The target was a helix-turn-helix protein from Belliella.

Target sequence: MRNITKDELKSKLAKKIKELREDRGWTQEELALKLNFKDKQAINRYEIQGANPTSYNLILLCKAFEINLNDLFDFLDD

Starting antibody Fv, with heavy chain (HC) and light chain (LC) each numbered sequentially: VH: EVQLVESGGGLVQPGGSLRLSCAASGFTFSDNLMHWVRQATGKGLEWVSGIKNADFTLYPDSVKGRFTISRENAKNSLYLQMNSLRAGDTAVYYCARLPADESGNYLYIDVWGQGTTVTVSS VL: DIQMTQSPSTLSASVGDRVTITCRASQSISKWLAWYQQKPGKAPKLLIYKASTLQSGVPSRFSGSGSGTEFTLTISSLQPDDFATYYCKQGFMRGTFGQGTKVEIK

A model of the two together, with the target as the first chain:
Amino acid sequence: MRNITKDELKSKLAKKIKELREDRGWTQEELALKLNFKDKQAINRYEIQGANPTSYNLILLCKAFEINLNDLFDFLDD
Amino acid sequence: EVQLVESGGGLVQPGGSLRLSCAASGFTFSDNLMHWVRQATGKGLEWVSGIKNADFTLYPDSVKGRFTISRENAKNSLYLQMNSLRAGDTAVYYCARLPADESGNYLYIDVWGQGTTVTVSS
Amino acid sequence: DIQMTQSPSTLSASVGDRVTITCRASQSISKWLAWYQQKPGKAPKLLIYKASTLQSGVPSRFSGSGSGTEFTLTISSLQPDDFATYYCKQGFMRGTFGQGTKVEIK
């Protein structure tokens, strides 16, 4: 794992979550439903506003995408 | 019977525009994600655009800003508006269907049209 | 951006041969890979999805294997109908196609 700034992590993770969702043909509303969220606001915060998910929500994202945690953070191997 | 029929191909000069259409039948068009995929003569396949709905469209960098994908679900029709055409856009253009799998993922093309040919030449 | 690299580009084989085509992804794509067959003048057709699942109507002599970055399409006993070009593609919407492998008669 390489060194990364907080702002770089937020930007790369936001892009990764958006790419994973769009690759599956899911809207933000559909991803929110898969995570059992009330609406798309948390997804929008992750993808656009750069909010960090809690560790629990990172696990939910990995489960929904059917990936492991290392796959979610594979941009750290660059 | 599931069918996809492309039309609107032709000869166009560089810098010109062309609009491709794809007529779908034999399935619930609105339930499916749609792609355009192209193939230059003697070359491989290249994904060109995808659409789920008006707020969910995707393009590779090679066509982004020049091509616009759209659909009219009431008419079972898919469109590709191609502007600022270049010689490198010369290809057969295929309409392609992606159904949802059991997990709701739209991953694999299961039906292709026969294609329509676009030639960009002076 | 994930690149899909196929090998070989061209393969000469005889009816009855076992044929193996390889596809390498530049990053892990888990099992999200499809194989397509295309004959001259025709649209491609789906053979295998999720790396190893045969599409309905595809003969059992076709098989797929692999996960992560290395994937293989195998034809256990080549038939005359199998001379064609084969493409791998990452399954995701913006996934790229491999450059293709042409299987020719020897």
């Amino acid at each position: 794992m390489r060194n990364i700034t907080k702002d770089e992590l937020k930007s790369k993770l936001a892009k990764k979550i958006k790419e994973l969702r769009e690759d599956r043909g899911w809207t933000q509303e559909e991803l929110a439903l898969k995570l059992n969220f009330k609406d798309k606001q948390a997804i929008n915060r992750y993808e656009i506003q750069g909010a960090n998910p809690t560790s629990y929500n990172l696990i939910l994202l990995c489960k929904a995408f059917e990936i492991n945690l290392n796959d979610l953070f594979d941009f750290l191997d660059d | 019977e599931v069918q996809l029929v492309e039309s609107g191909g032709g000869l166009v000069q560089p810098g010109g525009s062309l609009r491709l259409s794809c007529a779908a039948s034999g399935f619930t068009f609105s339930d499916n994600l749609m792609h355009w995929v192209r193939q230059a003569t003697g070359k491989g396949l290249e994904w060109v655009s995808g659409i789920k709905n008006a707020d969910f469209t995707l393009y590779p960098d090679s066509v982004k800003g020049r091509f616009t994908i759209s659909r009219e679900n009431a008419k079972n029709s898919l469109y590709l508006q191609m502007n600022s055409l270049r010689a490198g856009d010369t290809a057969v253009y295929y309409c392609a269907r992606l159904p949802a799998d059991e997990s709701g993922n739209y991953l694999y093309i299961d039906v292709w049209g026969q294609g329509t040919t676009v030639t960009v030449s002076s | 951006d994930i690149q899909m690299t196929q090998s070989p580009s061209t393969l000469s084989a005889s009816v009855g041969d076992r044929v193996t085509i390889t596809c390498r992804a530049s990053q892990s794509i888990s099992k999200w890979l499809a194989w397509y067959q295309q004959k001259p003048g025709k649209a491609p057709k789906l053979l295998i999805y999720k790396a190893s699942t045969l599409q309905s109507g595809v003969p059992s002599r076709f098989s797929g294997s692999g996960s992560g970055t290395e994937f293989t399409l195998t034809i256990s006993s080549l038939q005359p109908d199998d001379f064609a070009t084969y493409y791998c593609k990452q399954g995701f919407m913006r996934g790229t196609f491999g450059q293709g492998t042409k299987v020719e008669i020897k």

None of these binders was made or tested, and all structures and binding effects are predictions.

## Mutant 1

Replacing HC phenylalanine 56 with isoleucine and LC methionine 93 with leucine undermined the predicted interaction. The HC Phe56 ring had rested against target Glu22, Gly25 and Trp26, while LC Met93 made a backbone-to-backbone hydrogen bond with target Asp23. The mutant could not be placed reliably, so its contacts were unknown.

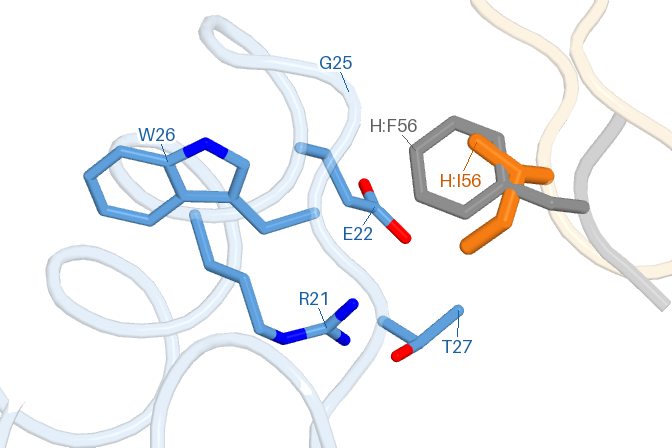
HC phenylalanine 56 (gray) to isoleucine (orange), with target residues including Glu22, Gly25 and Trp26 in blue. In every panel, a dashed line is a polar contact in that particular model; the description keeps to bonds found in a majority of the models.

## Mutant 2

HC lysine 52 to glutamine with HC phenylalanine 56 to histidine was likely detrimental to binding, relative to the parent sequence. In CDR-H2, Lys52 had formed a salt bridge with target Glu30 and a hydrogen bond to the target's Gly25 backbone. No dependable pose emerged, perhaps because glutamine lacks the charge and histidine is more polar than phenylalanine.

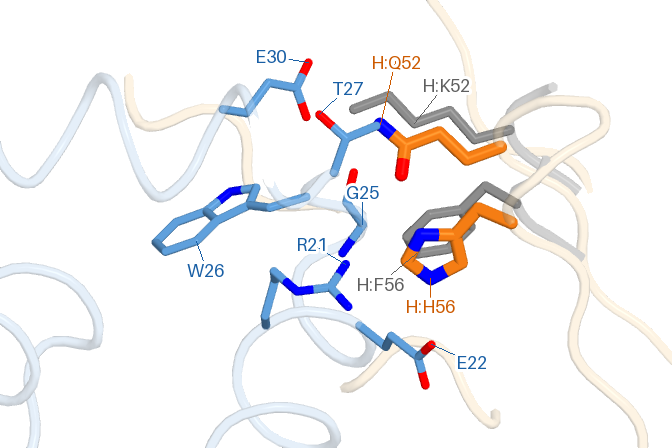
HC lysine 52 to glutamine and phenylalanine 56 to histidine, overlaid on the parent pose with target Gly25, Trp26 and Glu30.

## Mutant 3

HC lysine 52 to arginine and HC phenylalanine 56 to tyrosine had an unfavorable predicted effect on binding. The positive charge and aromatic ring were preserved, yet the pose was again uncertain. Chemical class alone apparently did not suffice beside target Gly25, and the starting sequence remained the parent.

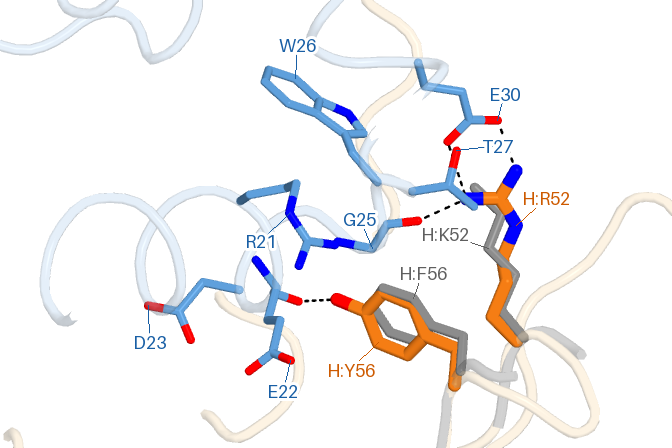
HC lysine 52 to arginine and phenylalanine 56 to tyrosine, with target Glu22, Gly25 and Glu30.

## Mutant 4

After HC phenylalanine 56 to isoleucine, LC methionine 93 to leucine and LC glycine 95 to alanine, modelled binding moved upward. The pose shifted: HC Ile56 leaned only on target Gly25, and LC Leu93 bonded more extensively to target Asp23 through its backbone. HC Ser103, Gly104 and Asn105 lost their respective contacts with target Lys34, Trp26 and Arg24.

Only LC Ala95 distinguished this sequence from mutant 1, so it made the difference in this background. Having no steady target contact, it may have acted by stiffening CDR-L3, since alanine allows fewer backbone conformations than glycine. This mutant became the parent sequence.

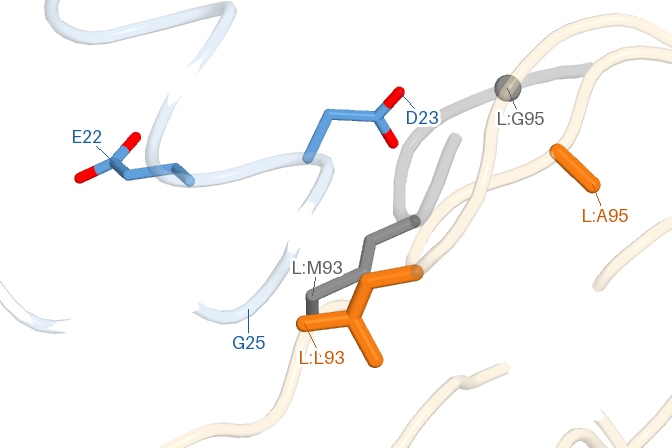
LC methionine 93 to leucine and glycine 95 to alanine, with target Glu22, Asp23 and Gly25.

## Mutant 5

Carrying LC glycine 91 to proline, phenylalanine 92 to tyrosine and leucine 93 to methionine, the binder was expected to attach far less firmly. LC Gly91 had grazed target Asp23, while LC Phe92 and Leu93 hydrogen-bonded to it through their backbones. No reliable pose remained. Proline may have distorted this stretch, though its effect was not isolated.

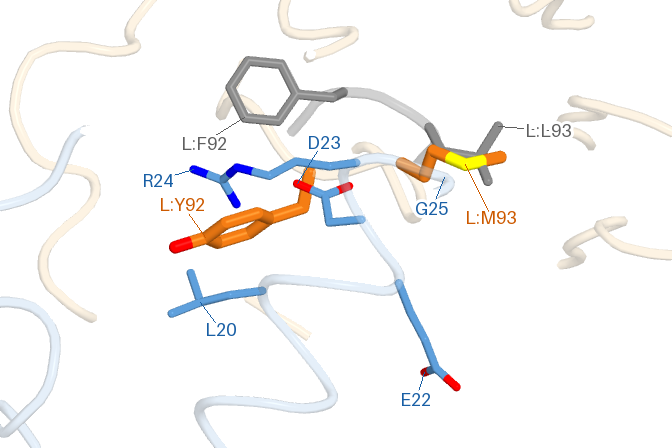
LC phenylalanine 92 to tyrosine and leucine 93 to methionine, overlaid on the parent pose with target Asp23 and Arg24.

## Mutant 6

Predicted affinity following HC asparagine 105 to glutamate and LC leucine 93 to histidine turned out much lower. HC Asn105 had hydrogen-bonded to target Glu66, which a glutamate might repel, and histidine put a polar ring where leucine had lain against target Asp23. The uncertain pose left both explanations open.

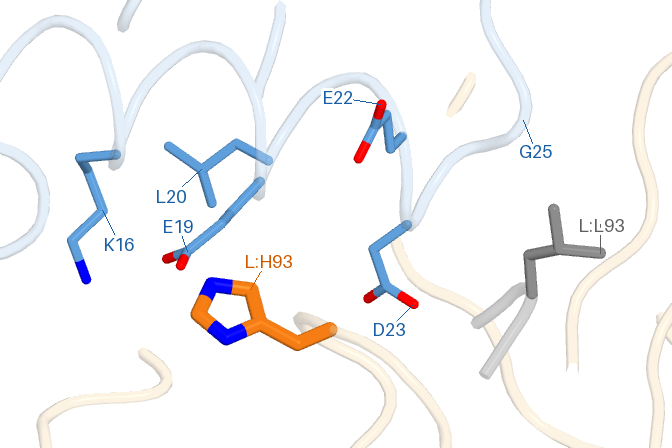
LC leucine 93 to histidine, overlaid on the parent pose with target Glu19, Glu22 and Asp23.

## Mutant 7

Due to HC serine 103 to isoleucine and LC serine 28 to alanine, the modelled interaction was weakened. LC Ser28, in CDR-L1, had hydrogen-bonded to target Asp71 and, through its backbone, Asp74. Alanine, lacking the hydroxyl that suits a carboxylate, instead met target Asp23 and Gly25. HC position 103 only skimmed the target before and after, making the serine in LC the likelier loss.

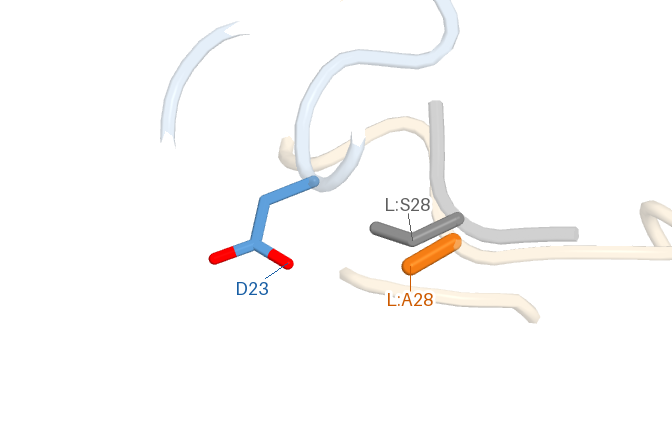
LC serine 28 to alanine beside target Asp23, with the parent overlaid on the new pose.

## Mutant 8

HC leucine 33 to phenylalanine with HC alanine 100 to proline was likely beneficial for binding. Neither original residue had touched the target consistently. In a shifted pose, HC Phe33 just reached target Arg24 and Gly25, while HC Pro100 stayed clear. Such light contact explained little, although proline may have restrained CDR-H3. Both replacements entered the parent sequence.

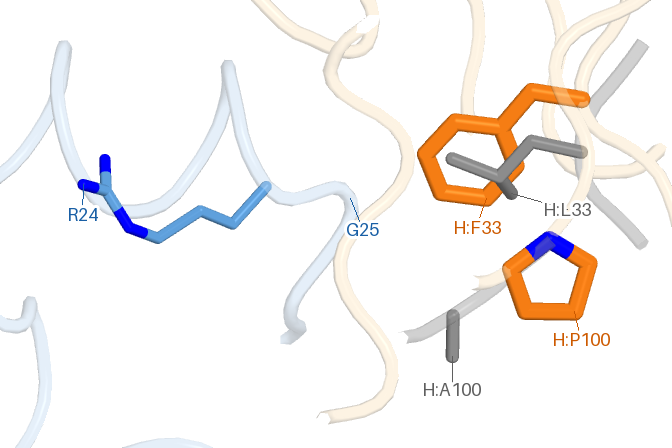
HC leucine 33 to phenylalanine and alanine 100 to proline, with target Arg24 and Gly25.

## Mutant 9

The predicted effect of HC leucine 58 to arginine and LC glycine 91 to histidine was strongly unfavorable. HC Leu58 had nestled against target Glu22, whereas arginine, despite its complementary charge, hardly reached it. LC His91 lost glycine's faint contact with target Asp23. The pose also moved, costing LC Gln27 its hydrogen bond to target Lys16 and LC Ser28 some of its hold on target Asp71 and Asp74.

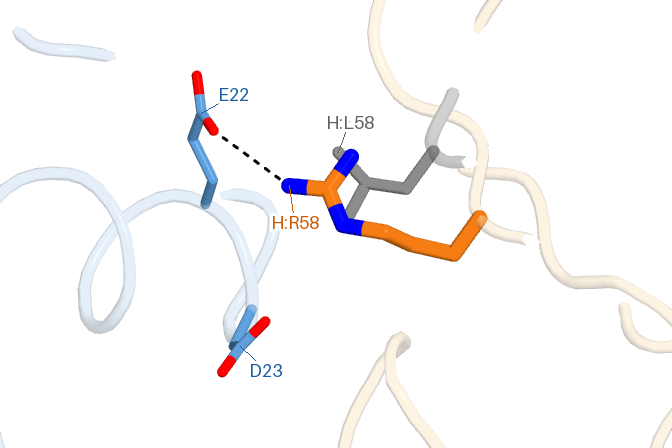
HC leucine 58 to arginine, with target Glu22 and Asp23.

## Mutant 10

With HC isoleucine 56 to serine, HC asparagine 105 to phenylalanine and LC phenylalanine 92 to tyrosine, computed binding moved sharply downward. No trustworthy placement was found. Serine offered less nonpolar surface to target Gly25, phenylalanine brought a greasy ring near target Glu66, and tyrosine added a hydroxyl near target Asp23 and Arg24. Any could have contributed.

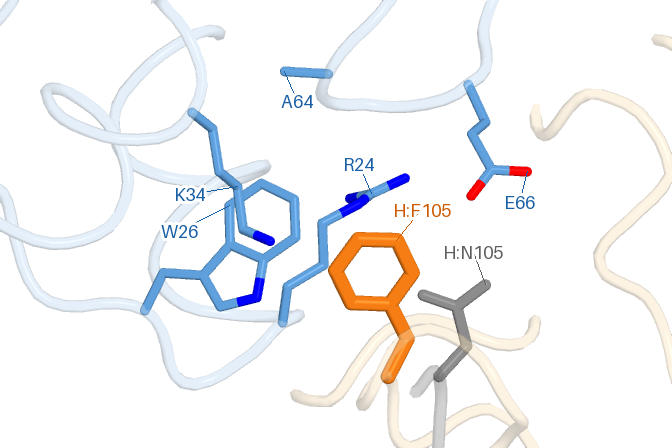
HC asparagine 105 to phenylalanine, overlaid on the parent pose with target Trp26, Lys34 and Glu66.

## Mutant 11

Bearing LC glycine 91 to glutamate and LC arginine 94 to asparagine, the binder was predicted to hold far less firmly. LC Arg94 had formed a salt bridge with target Glu22. The pair removed a positive charge and added a negative one beside the acidic target Glu22 and Asp23, plausibly explaining why no clear pose emerged.

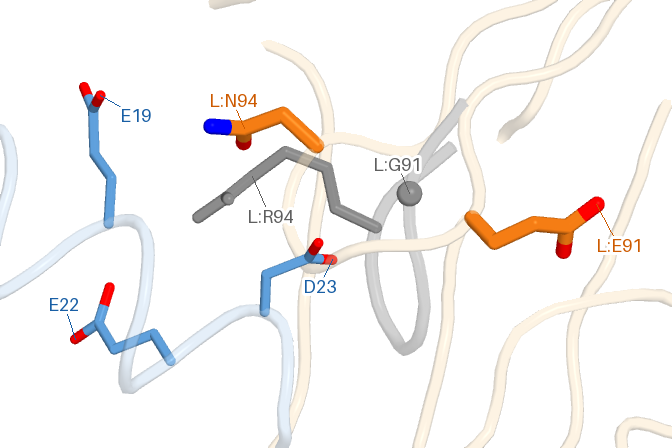
LC glycine 91 to glutamate and arginine 94 to asparagine, overlaid on the parent pose with target Glu19, Glu22 and Asp23.

## Mutant 12

Expected affinity after HC phenylalanine 33 to methionine and LC serine 28 to alanine was much lower, and the pose was unresolved. The HC ring had only brushed the target, but LC Ser28 had bonded to target Asp71 and Asp74. As in mutant 7, losing its hydroxyl was a plausible cause.

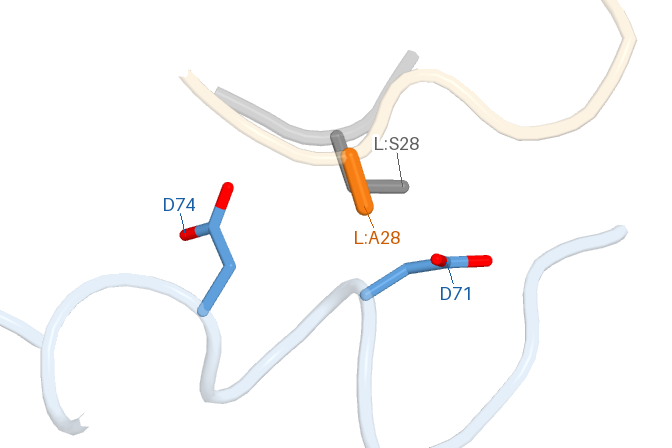
LC serine 28 to alanine, overlaid on the parent pose with target Asp71 and Asp74.

## Mutant 13

Owing to HC phenylalanine 33 to isoleucine and LC leucine 93 to methionine, the predicted interaction was severely undermined. The old residues had lain near target Arg24 and Asp23, respectively, and the new ones could not be positioned reliably. Both stayed hydrophobic, suggesting that shape mattered.

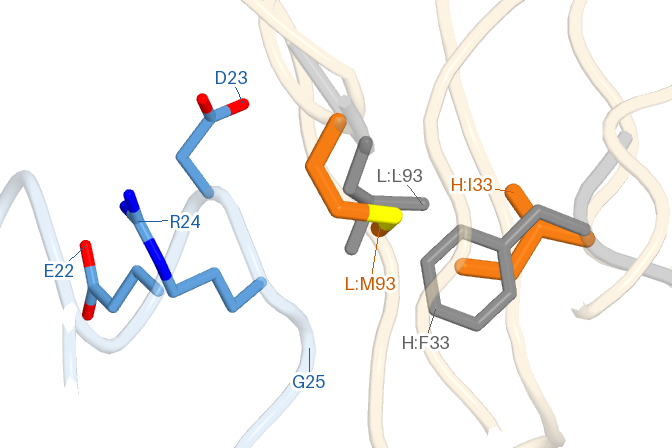
HC phenylalanine 33 to isoleucine and LC leucine 93 to methionine, overlaid on the parent pose with target Asp23, Arg24 and Gly25.

## Mutant 14

HC isoleucine 56 to leucine with LC phenylalanine 92 to tyrosine was likely very detrimental to binding, and gave no credible pose. Leucine altered the branching beside target Gly25, and tyrosine extended the ring that had lain against target Asp23 and Arg24. LC Tyr92 had also accompanied large drops in mutants 5 and 10, though never alone.

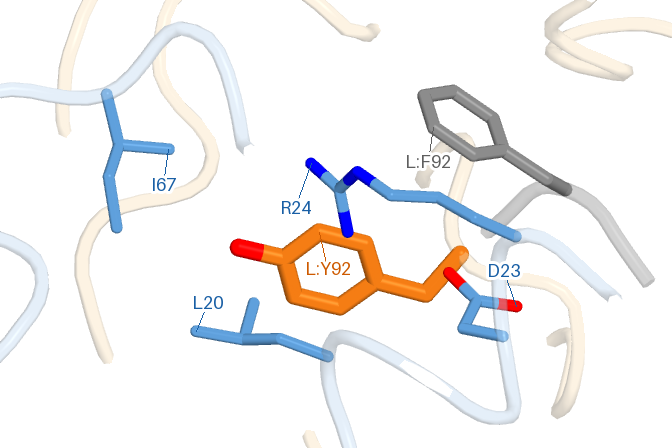
LC phenylalanine 92 to tyrosine, overlaid on the parent pose with target Leu20, Asp23, Arg24 and Ile67.

## Mutant 15

HC phenylalanine 33 to methionine, HC serine 103 to arginine and LC arginine 94 to isoleucine had a markedly unfavorable computed effect. The HC positions had made little or no contact, whereas LC Arg94 had paired with target Glu22. The pose was indeterminate, but losing that salt bridge fitted both this result and mutant 11.

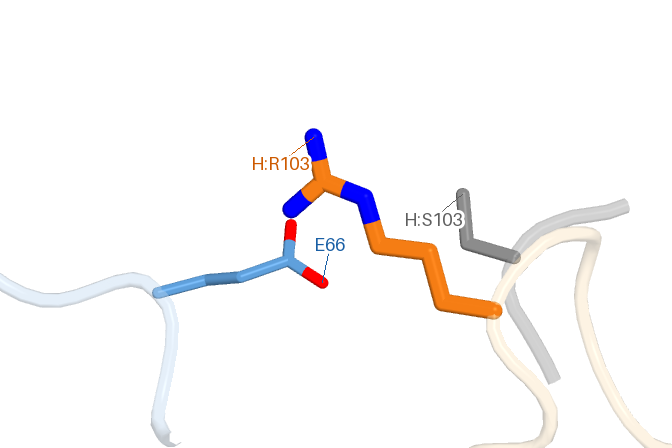
HC serine 103 to arginine, overlaid on the parent pose with target Glu66.

## Mutant 16

Following HC proline 99 to glutamine and HC tyrosine 106 to asparagine, predicted binding moved upward. HC Tyr106 had touched target Arg24 and Gly25 in the starting design, but neither CDR-H3 position had steady contact in the parent sequence or this mutant. Contacts therefore did not explain the gain, which may have reflected loop shape. Both replacements were carried forward.

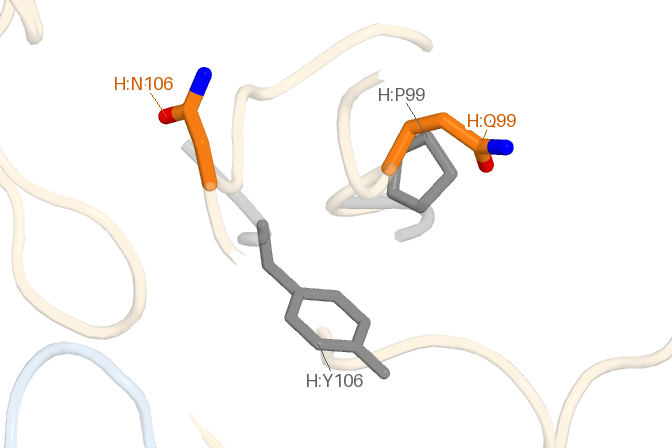
HC proline 99 to glutamine and tyrosine 106 to asparagine, with the parent overlaid on the new pose and no target residue close enough to draw.

## Mutant 17

Carrying HC phenylalanine 33 to isoleucine and LC leucine 93 to methionine, the binder was expected to attach less firmly than the new parent sequence. Unlike in mutant 13, this pair yielded a pose. LC Met93 kept the backbone bonds to target Asp23 and also reached Arg24 and Gly25, while HC Ile33 fell out of contact. Elsewhere, HC Leu58 left target Glu22 and LC Arg94 released the target's Glu19 backbone, losses that may have outweighed methionine's reach.

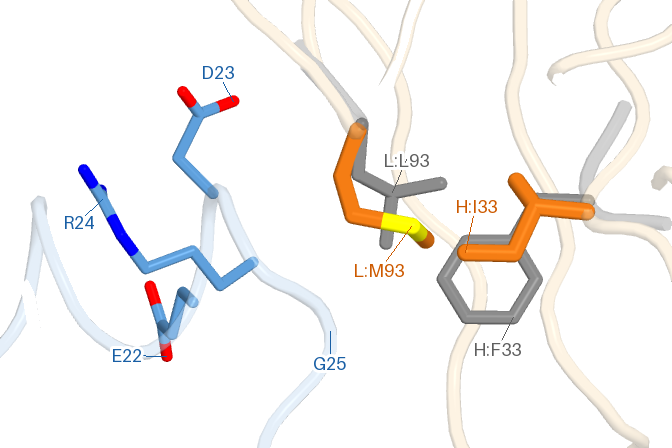
HC phenylalanine 33 to isoleucine and LC leucine 93 to methionine, with target Glu22, Asp23, Arg24 and Gly25.

## Mutant 18

Modelled affinity following LC glutamine 27 to tyrosine and LC tryptophan 32 to asparagine turned out lower. LC Tyr27 traded glutamine's hydrogen bond with target Lys16 for packing against target Asp74. LC Trp32 had covered target Glu66 and bonded to its backbone, whereas the small asparagine merely grazed target Asp23. LC Arg94 also lost its bond to target Glu19. These lost hydrogen bonds probably contributed, and the parent sequence was retained.

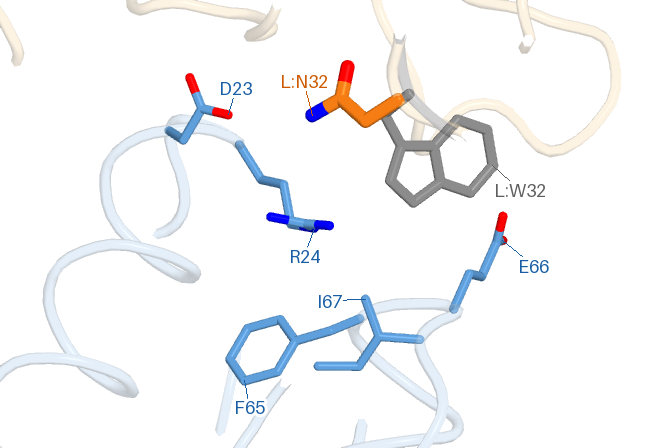
LC tryptophan 32 to asparagine, with target Asp23, Arg24 and Glu66.

## The resulting design

The best sequence overall was mutant 16: VH: EVQLVESGGGLVQPGGSLRLSCAASGFTFSDNFMHWVRQATGKGLEWVSGIKNADITLYPDSVKGRFTISRENAKNSLYLQMNSLRAGDTAVYYCARLQPDESGNNLYIDVWGQGTTVTVSS VL: DIQMTQSPSTLSASVGDRVTITCRASQSISKWLAWYQQKPGKAPKLLIYKASTLQSGVPSRFSGSGSGTEFTLTISSLQPDDFATYYCKQGFLRATFGQGTKVEIK

It combined HC Phe33, Ile56, Gln99, Pro100 and Asn106 with LC Leu93 and Ala95. Its predicted binding was far better than the starting design's, with moderate confidence in the interface.

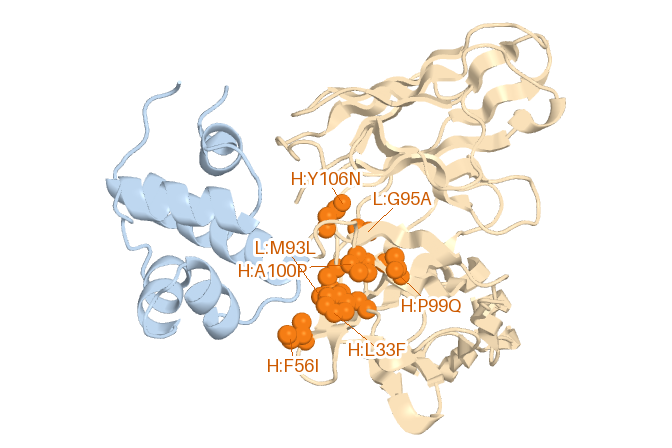
The final complex, with the target pale blue, the binder pale orange and side chains that differ from the start as orange spheres.

## What the predictions favored

The predictions favored gripping the target's acidic helix end with CDR-L3: an unmodified ring at LC Phe92 against Asp23 and Arg24, a branched LC Leu93 with its backbone bonded to Asp23, and a positive LC Arg94 serving Glu19 and Glu22. CDR-L1 supplied an amide at Gln27 for target Lys16, a hydroxyl at Ser28 for target Asp71, and a large aromatic at Trp32 for target Glu66. In HC, Lys52 paired with target Glu30, nonpolar Ile56 and Leu58 met target Gly25 and Glu22, and Asn105 rested against target Trp26.

Mutants fared worse when they removed those charges or hydrogen-bonding groups, added acid near the target's carboxylates, replaced LC Gly91 or HC Phe33, or introduced LC Tyr92, although these replacements always came in combinations. Every predicted gain included a loop position without steady target contact, suggesting that this target favored preserving the contacting groups while adjusting the loops that presented them.